Substitutions in an antibody Fv against a CdiI immunity protein domain

The target is a CdiI immunity protein domain-containing protein from Hyphomicrobiales.

Target sequence: MSEADDLFELDQLIRAYLHQDMELEAASVPEAIGRYARLNDERTKASLAAAMDLFLHRFHNDLHAEFARRYRYDFMPDELGLDVPGFFQMVRAILADPAAYRRYETGGRAAHG

Starting Fv, numbered sequentially along each chain: VH: QVQLVQSGAEVKKPGASVKVSCRASGYNIRRLVIHWVRQAPGQGLEWMGWSYERYGETNYTQKFQGRVTLTTDTSINTAYMELSRLRPDDTAVYYCARLQRLTVFSYGLEPWGQGTLVTVSS VL: QSVLTQPPSASGSPGQSVTISCTGTSNDDGDYIPDSWYQHHPGKAPKLMIYEVNKRPSGVPDRFSGSKSGNTASLTVSGLQAEDEADYYCNSMRNGDNSVFGGGTKLTVL

The predicted pose of the binder on its target:
Amino acid sequence: MSEADDLFELDQLIRAYLHQDMELEAASVPEAIGRYARLNDERTKASLAAAMDLFLHRFHNDLHAEFARRYRYDFMPDELGLDVPGFFQMVRAILADPAAYRRYETGGRAAHG
Amino acid sequence: QVQLVQSGAEVKKPGASVKVSCRASGYNIRRLVIHWVRQAPGQGLEWMGWSYERYGETNYTQKFQGRVTLTTDTSINTAYMELSRLRPDDTAVYYCARLQRLTVFSYGLEPWGQGTLVTVSS
Amino acid sequence: QSVLTQPPSASGSPGQSVTISCTGTSNDDGDYIPDSWYQHHPGKAPKLMIYEVNKRPSGVPDRFSGSKSGNTASLTVSGLQAEDEADYYCNSMRNGDNSVFGGGTKLTVL
């Protein structure tokens, strides 16, 4: 089993919803995650949660570097002032309650740009 | 849509430097990975390097280390390629191009600037 | 110089098909597997014609097709037209980092 298969749904979130052209479809990263949550079924969202857990476990000594190796040309959590675990926690919160995304959009977040 | 518009043609003497600009529209250039590629007369496309202002990163082929400098001025949304100690064989058309995510699995260079002819002659 | 090897030229008559090959090799930076093709008319910007071995961007005619066998990619241009006369470059781009072009193939339409 390749690493790409194990982390497929994380790749889908970052590369398909949060990439450079995201602003054509969503006004913010939290809103794009909310869009993901509405467009995907519960099985897919569970697979994303599992992929995030796997990432944290597999790369626990190297989270930033591995996230950057995979996604630096698409999206990095530092746009939001978050590290990888904090970003994954935000993703989980929005998956559980899509209306919560607005809490992460404003209020002095470092993603101003 | 992202568009890249380059500065006009330049004529330089050997030993001089040239600075080619690449202005982006449609996106903040800070978030773009800009590649530079040249083509000398009768030669193929030659990749030179890239810059990524978001992290202050550059990468050059070994051939151009020490002579090429890639910079970005985000206030005017413009990337620059400067080539120093010019030689006649640096005569070429110089292109900028954006690294574009095409699918979950791939990137490509799209769009490209229109090209800038740099002629080095005495 | 290039770790992607192409024939320097190819030719065909209008309406015919031509196939251009591109073979990758290894160097100190790793293996180079060609996966994309660019068309370049002199005086214009290069244009992406094929990516992911066999996919076409929007606006590229379906008479352009790609394939791969091992470390050799092929671009096939069928139904040749005069405007297909151009230089064609294969490319390999690992994770968007290092890009490398083949030496190029000049396609002449007779």

All structures and binding outcomes here are predictions from modeled complexes, and none is measured.

Is the variant with heavy Y55F and heavy Q100R predicted to be a stronger binder than the starting design?

Result: Yes, stronger. In CDR-H2, heavy F55 gives up the tyrosine's hydrogen bond to target D78, stays against M76 and adds contact with R72. In CDR-H3, heavy R100 replaces a neutral hydrogen bond to target D21 with a salt bridge, while heavy R31 loses its salt bridge to target E23. Either the added packing or the new charge pair could explain the gain. This variant becomes the template, the best design so far and the one on which the next substitutions are made.

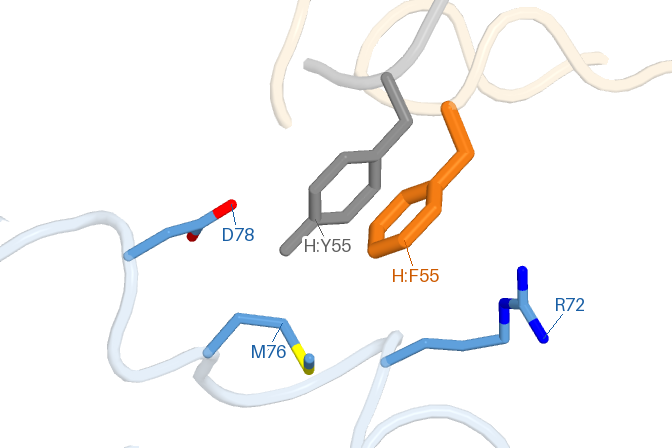
Heavy Y55F near target R72, M76 and D78, with the old side chain in gray, the new one in orange and target residues in blue. Only one of the repeated predictions is pictured each time, with dashes for its possible hydrogen bonds; the text goes by what most predictions agree on, which may be fewer bonds.

Classify the predicted effect of heavy T103S with light D97E on binding as increased, decreased or unchanged.

Result: Increased. Heavy 103, in CDR-H3, has no lasting contact with the target as either residue. Light E97, in CDR-L3, keeps the aspartate's hydrogen bond and packing with target Y73 and, being one carbon longer, also reaches a salt bridge with R72. Heavy Y27 loses a hydrogen bond to the target Q20 backbone. The extra reach is a plausible cause, though neither substitution is tested alone. Both enter the template.

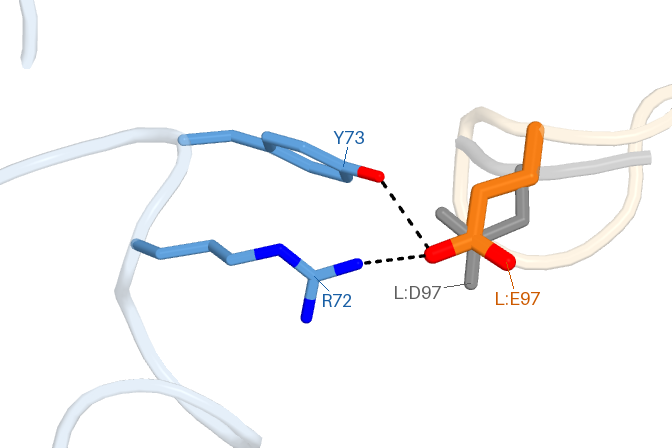
Light D97E beside target R72 and Y73.

Rate heavy R31K as a modification to the binder's predicted binding.

Result: Neutral, most likely. Heavy R31, in CDR-H1, forms a salt bridge with target E79 and hydrogen bonds through its backbone to Q20. Lysine keeps the charge but only grazes those residues. The contacts do not explain why this costs so little. The template keeps R31.

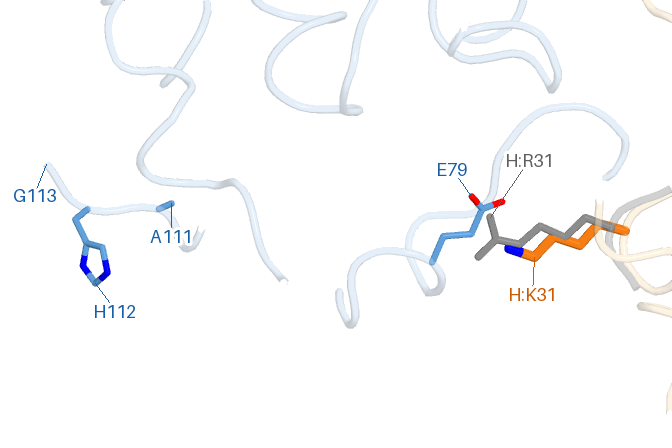
Heavy R31K with target E79, A111, H112 and G113.

Say whether heavy Y27M with heavy Y52A raises predicted binding.

Result: It doesn't; it lowers it. In CDR-H1, heavy M27 rests against target Q20 as the tyrosine does. In CDR-H2, heavy Y52 lies against target R72 and Y73 and hydrogen bonds to the R72 backbone, whereas alanine manages only a faint touch on Y73. Heavy F55 also loses a contact it has with target A68 in the template. Removing the ring at 52 looks the likelier cause, but the two effects are not separated. Neither substitution is kept.

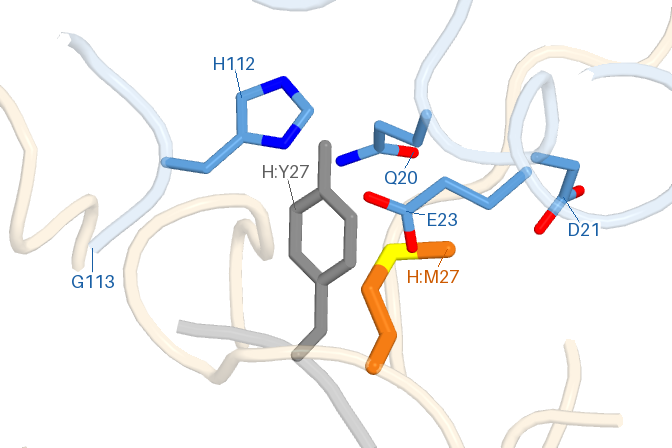
Heavy Y27M with target Q20, D21, E23, H112 and G113.

Is binding predicted to be tighter or looser after heavy E57A with light E97L?

Result: Looser. Both glutamates form salt bridges with target R72 in the template. Heavy A57, in CDR-H2, falls out of contact, and light L97 still leans on target Y73 but can offer neither a hydrogen bond nor a charge. Stripping R72 of both acidic partners probably contributes to the loss. The template stands.

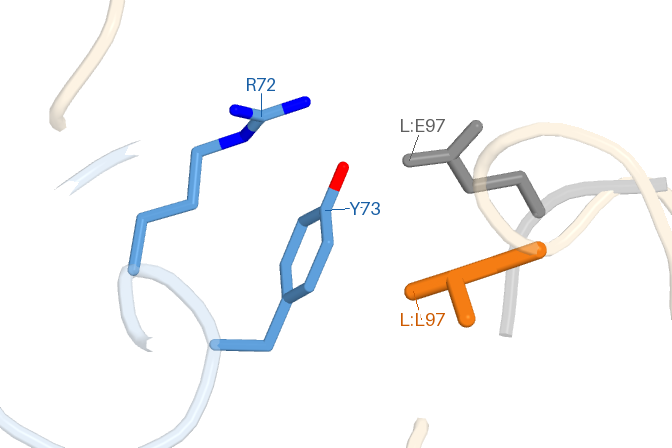
Light E97L beside target R72 and Y73.

Which direction does the predicted affinity move with heavy R31K and heavy E53S?

Result: Nowhere; it stays about where it is. This time heavy K31 retains the backbone hydrogen bond to target Q20 and the salt bridge with E79. Heavy 53, in CDR-H2, makes no stable contact before or after, and heavy Y27 regains its bond to the Q20 backbone. The two lysine variants together suggest that either basic residue serves at 31 in this template, which remains unchanged.

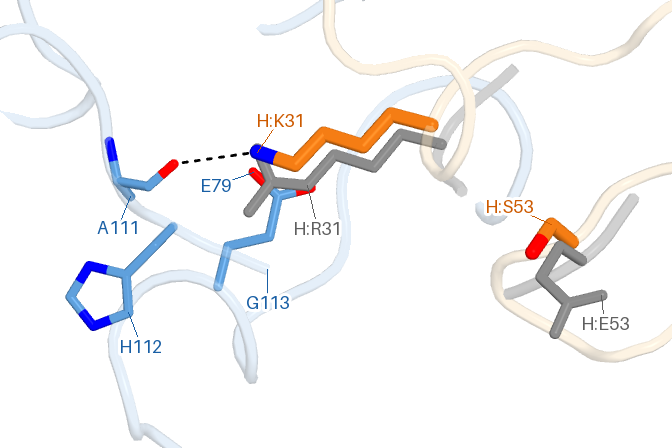
Heavy R31K and E53S with target E79, A111, H112 and G113.

Is the variant with heavy R100D and heavy R101A expected to be a stronger binder?

Result: No, it is predicted to be far weaker. In the template, heavy R100 pairs with target D21, and heavy R101 pairs with D74 while lying against H19 and R15, despite sharing the latter's charge. The variant cannot be placed on the target with confidence, so its contacts are unknown. Chemically, it removes both salt bridges and puts an acid where D21 would likely repel it. Both arginines stay.

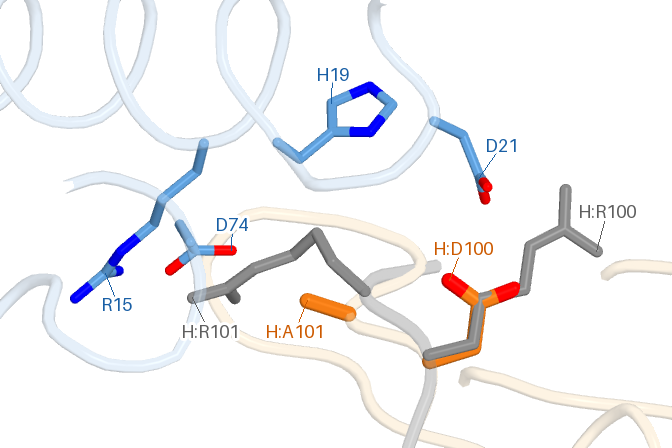
Heavy R100D and R101A overlaid on the template's pose, with target R15, H19, D21 and D74.

Classify the modeled effect of heavy Y27T with heavy F55L on binding as increased, decreased or unchanged.

Result: Decreased. The short heavy T27 no longer reaches target Q20. Heavy F55 spans target A68, R72 and M76, but leucine holds only R72. Each substitution trades a broad ring for a smaller side chain and loses packing, so either could be responsible. Neither is carried forward.

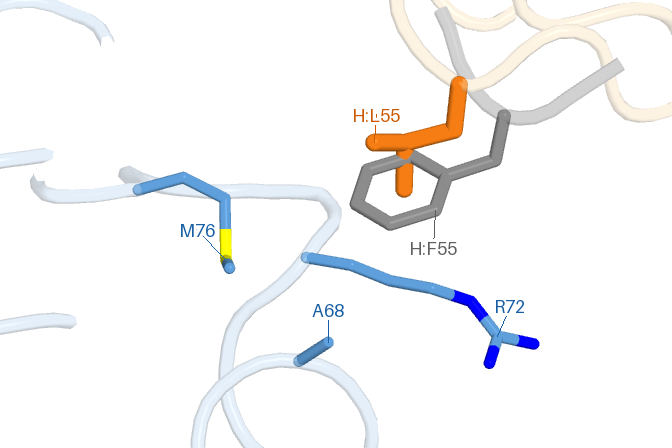
Heavy F55L with target A68, R72 and M76.

Rate heavy R54Y for its expected effect on binding.

Result: Beneficial, most likely. Heavy R54, in CDR-H2, lies against target M76 and E79 and forms salt bridges with the helical residues D78 and E79. Tyrosine keeps the packing and gives up both bridges. Heavy R31 meanwhile gains hydrogen bonds to the target backbone at R72 and D74, and light E97 loses its salt bridge with R72. The ring may suit the M76 surface better, or may let R31 settle against the target loop. Exposed salt bridges often add little, because water competes for the charges. Y54 joins the template.

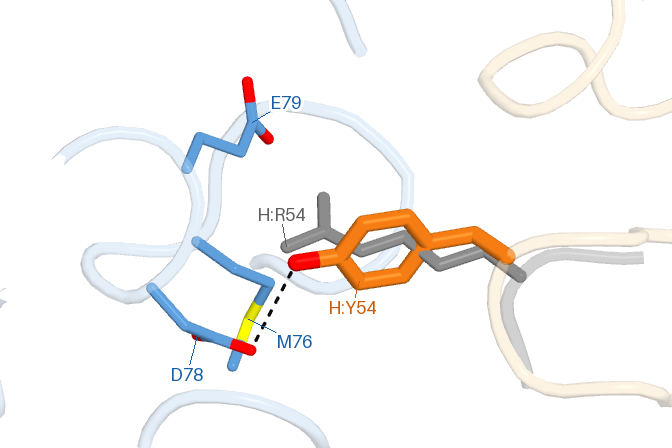
Heavy R54Y with target M76, D78 and E79.

Say whether heavy Y54R with heavy F55Y raises modeled binding.

Result: It doesn't; it lowers it. Restoring these starting residues brings back the salt bridges from heavy 54 to target D78 and E79, and from light E97 to R72. However, heavy Y55 touches R72 without A68 or M76, heavy R31 loses its bonds to the R72 and D74 backbone, and heavy V104 loses packing against target R15. Again, more charge pairs do not make a better design. The template keeps Y54 and F55.

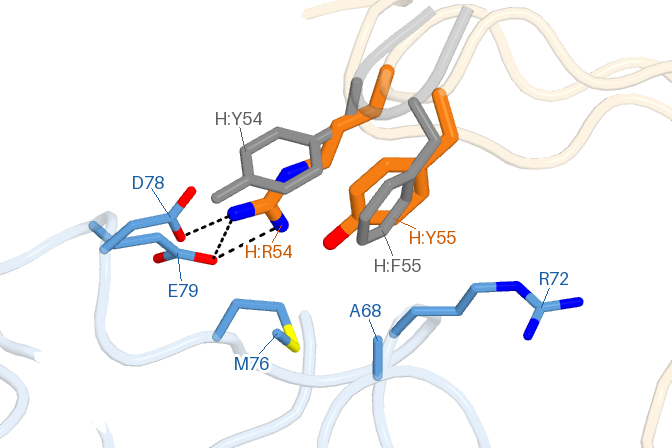
Heavy Y54R and F55Y with target A68, R72, M76, D78 and E79.

Tighter or looser predicted binding after heavy R98A?

Result: Much looser. Heavy R98, in CDR-H3, hydrogen bonds to target Q20 and forms a salt bridge with D21. Alanine reaches neither, and heavy R31 also loses its backbone bond to Q20. This single substitution suggests that R98 anchors that target loop, a role the neighboring heavy R100 cannot fill alone. R98 is retained.

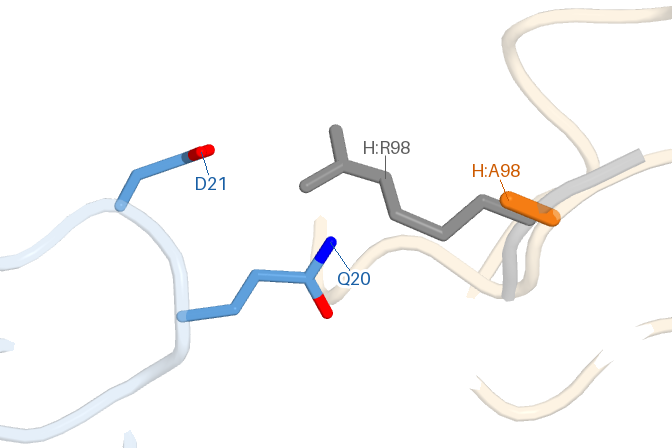
Heavy R98A beside target Q20 and D21.

Which direction does the computed affinity move with heavy F55L alone?

Result: Downward. Leucine again keeps target R72 and loses A68 and M76. Heavy R31 loses its hydrogen bonds with target Q20, R72 and D74. New contacts, from heavy Y27 and L99 to target Q20 and from heavy W50 to target Y73, do not compensate. Being hydrophobic is apparently not enough at 55, where the flat phenyl ring covers more of the patch. F55 stays.

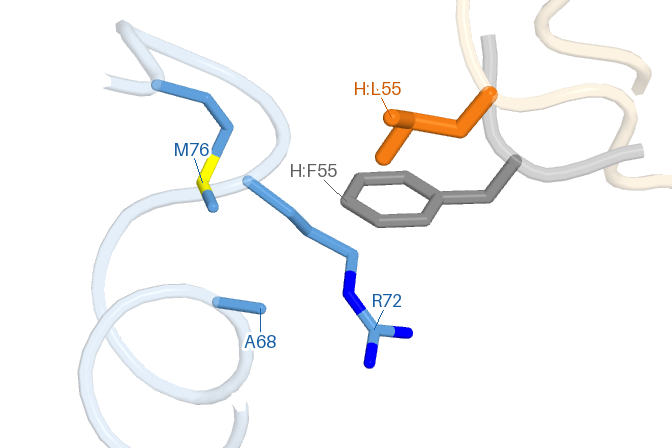
Heavy F55L among target A68, R72 and M76.

Is the heavy Y52F variant predicted to be a stronger binder?

Result: No, it is expected to bind about as well. Phenylalanine loses the hydrogen bond to the target R72 backbone but still sits against R72 and Y73. The hydroxyl therefore seems dispensable, and the earlier loss with the alanine-containing variant fits a need for the ring. The template keeps Y52.

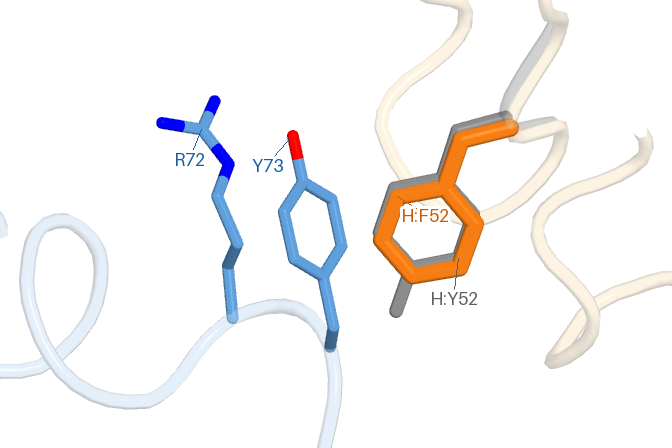
Heavy Y52F beside target R72 and Y73.

Classify the predicted effect of heavy R101Y with heavy V104Y on binding as increased, decreased or unchanged.

Result: Greatly decreased. In the template, heavy R101 bridges to target D74, while heavy V104, also in CDR-H3, fits against the helical Q12 and R15 and hydrogen bonds to R15 through its backbone. The variant has no reliable modeled placement. Loss of the D74 pairing, crowding by the rings, or both may be responsible. Neither substitution is kept.

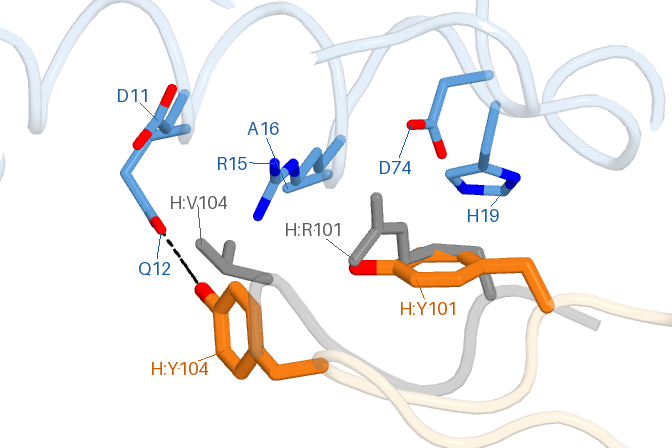
Heavy R101Y and V104Y with target D11, Q12, R15, A16, H19 and D74.

The best design overall carries heavy R54Y, Y55F, Q100R and T103S with light D97E. It is predicted to bind far better than the starting Fv, with a confidently modeled interface.

Final sequence: VH: QVQLVQSGAEVKKPGASVKVSCRASGYNIRRLVIHWVRQAPGQGLEWMGWSYEYFGETNYTQKFQGRVTLTTDTSINTAYMELSRLRPDDTAVYYCARLRRLSVFSYGLEPWGQGTLVTVSS VL: QSVLTQPPSASGSPGQSVTISCTGTSNDDGDYIPDSWYQHHPGKAPKLMIYEVNKRPSGVPDRFSGSKSGNTASLTVSGLQAEDEADYYCNSMRNGENSVFGGGTKLTVL

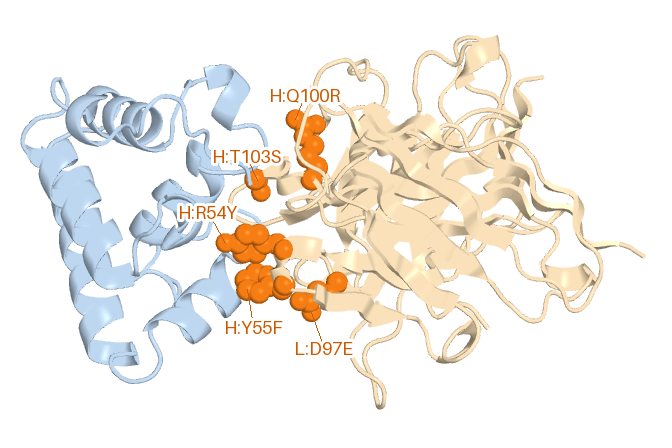
The whole final complex, with the target in pale blue, the binder in pale orange and side chains that differ from the start as orange spheres.

For this target, the predictions favor arginines in CDR-H3 facing the acidic loop residues: heavy R98 and R100 at target D21, and heavy R101 at D74. The evidence is clearest for R98, since the others change only in pairs. They also favor aromatic rings in CDR-H2: tyrosine or phenylalanine at heavy 52 against target R72 and Y73, tyrosine at heavy 54 against M76 and E79, and phenylalanine at heavy 55 across A68, R72 and M76.

Around this core, the favored design has a basic residue at heavy 31 near target E79, glutamate at heavy 57 for R72 and at light 97 for Y73, tyrosine at heavy 27 against Q20, and a compact valine at heavy 104. The predictions argue against removing the CDR-H3 arginines, shrinking the CDR-H2 rings, replacing both glutamates with nonpolar residues, or choosing arginine at heavy 54 merely to add salt bridges.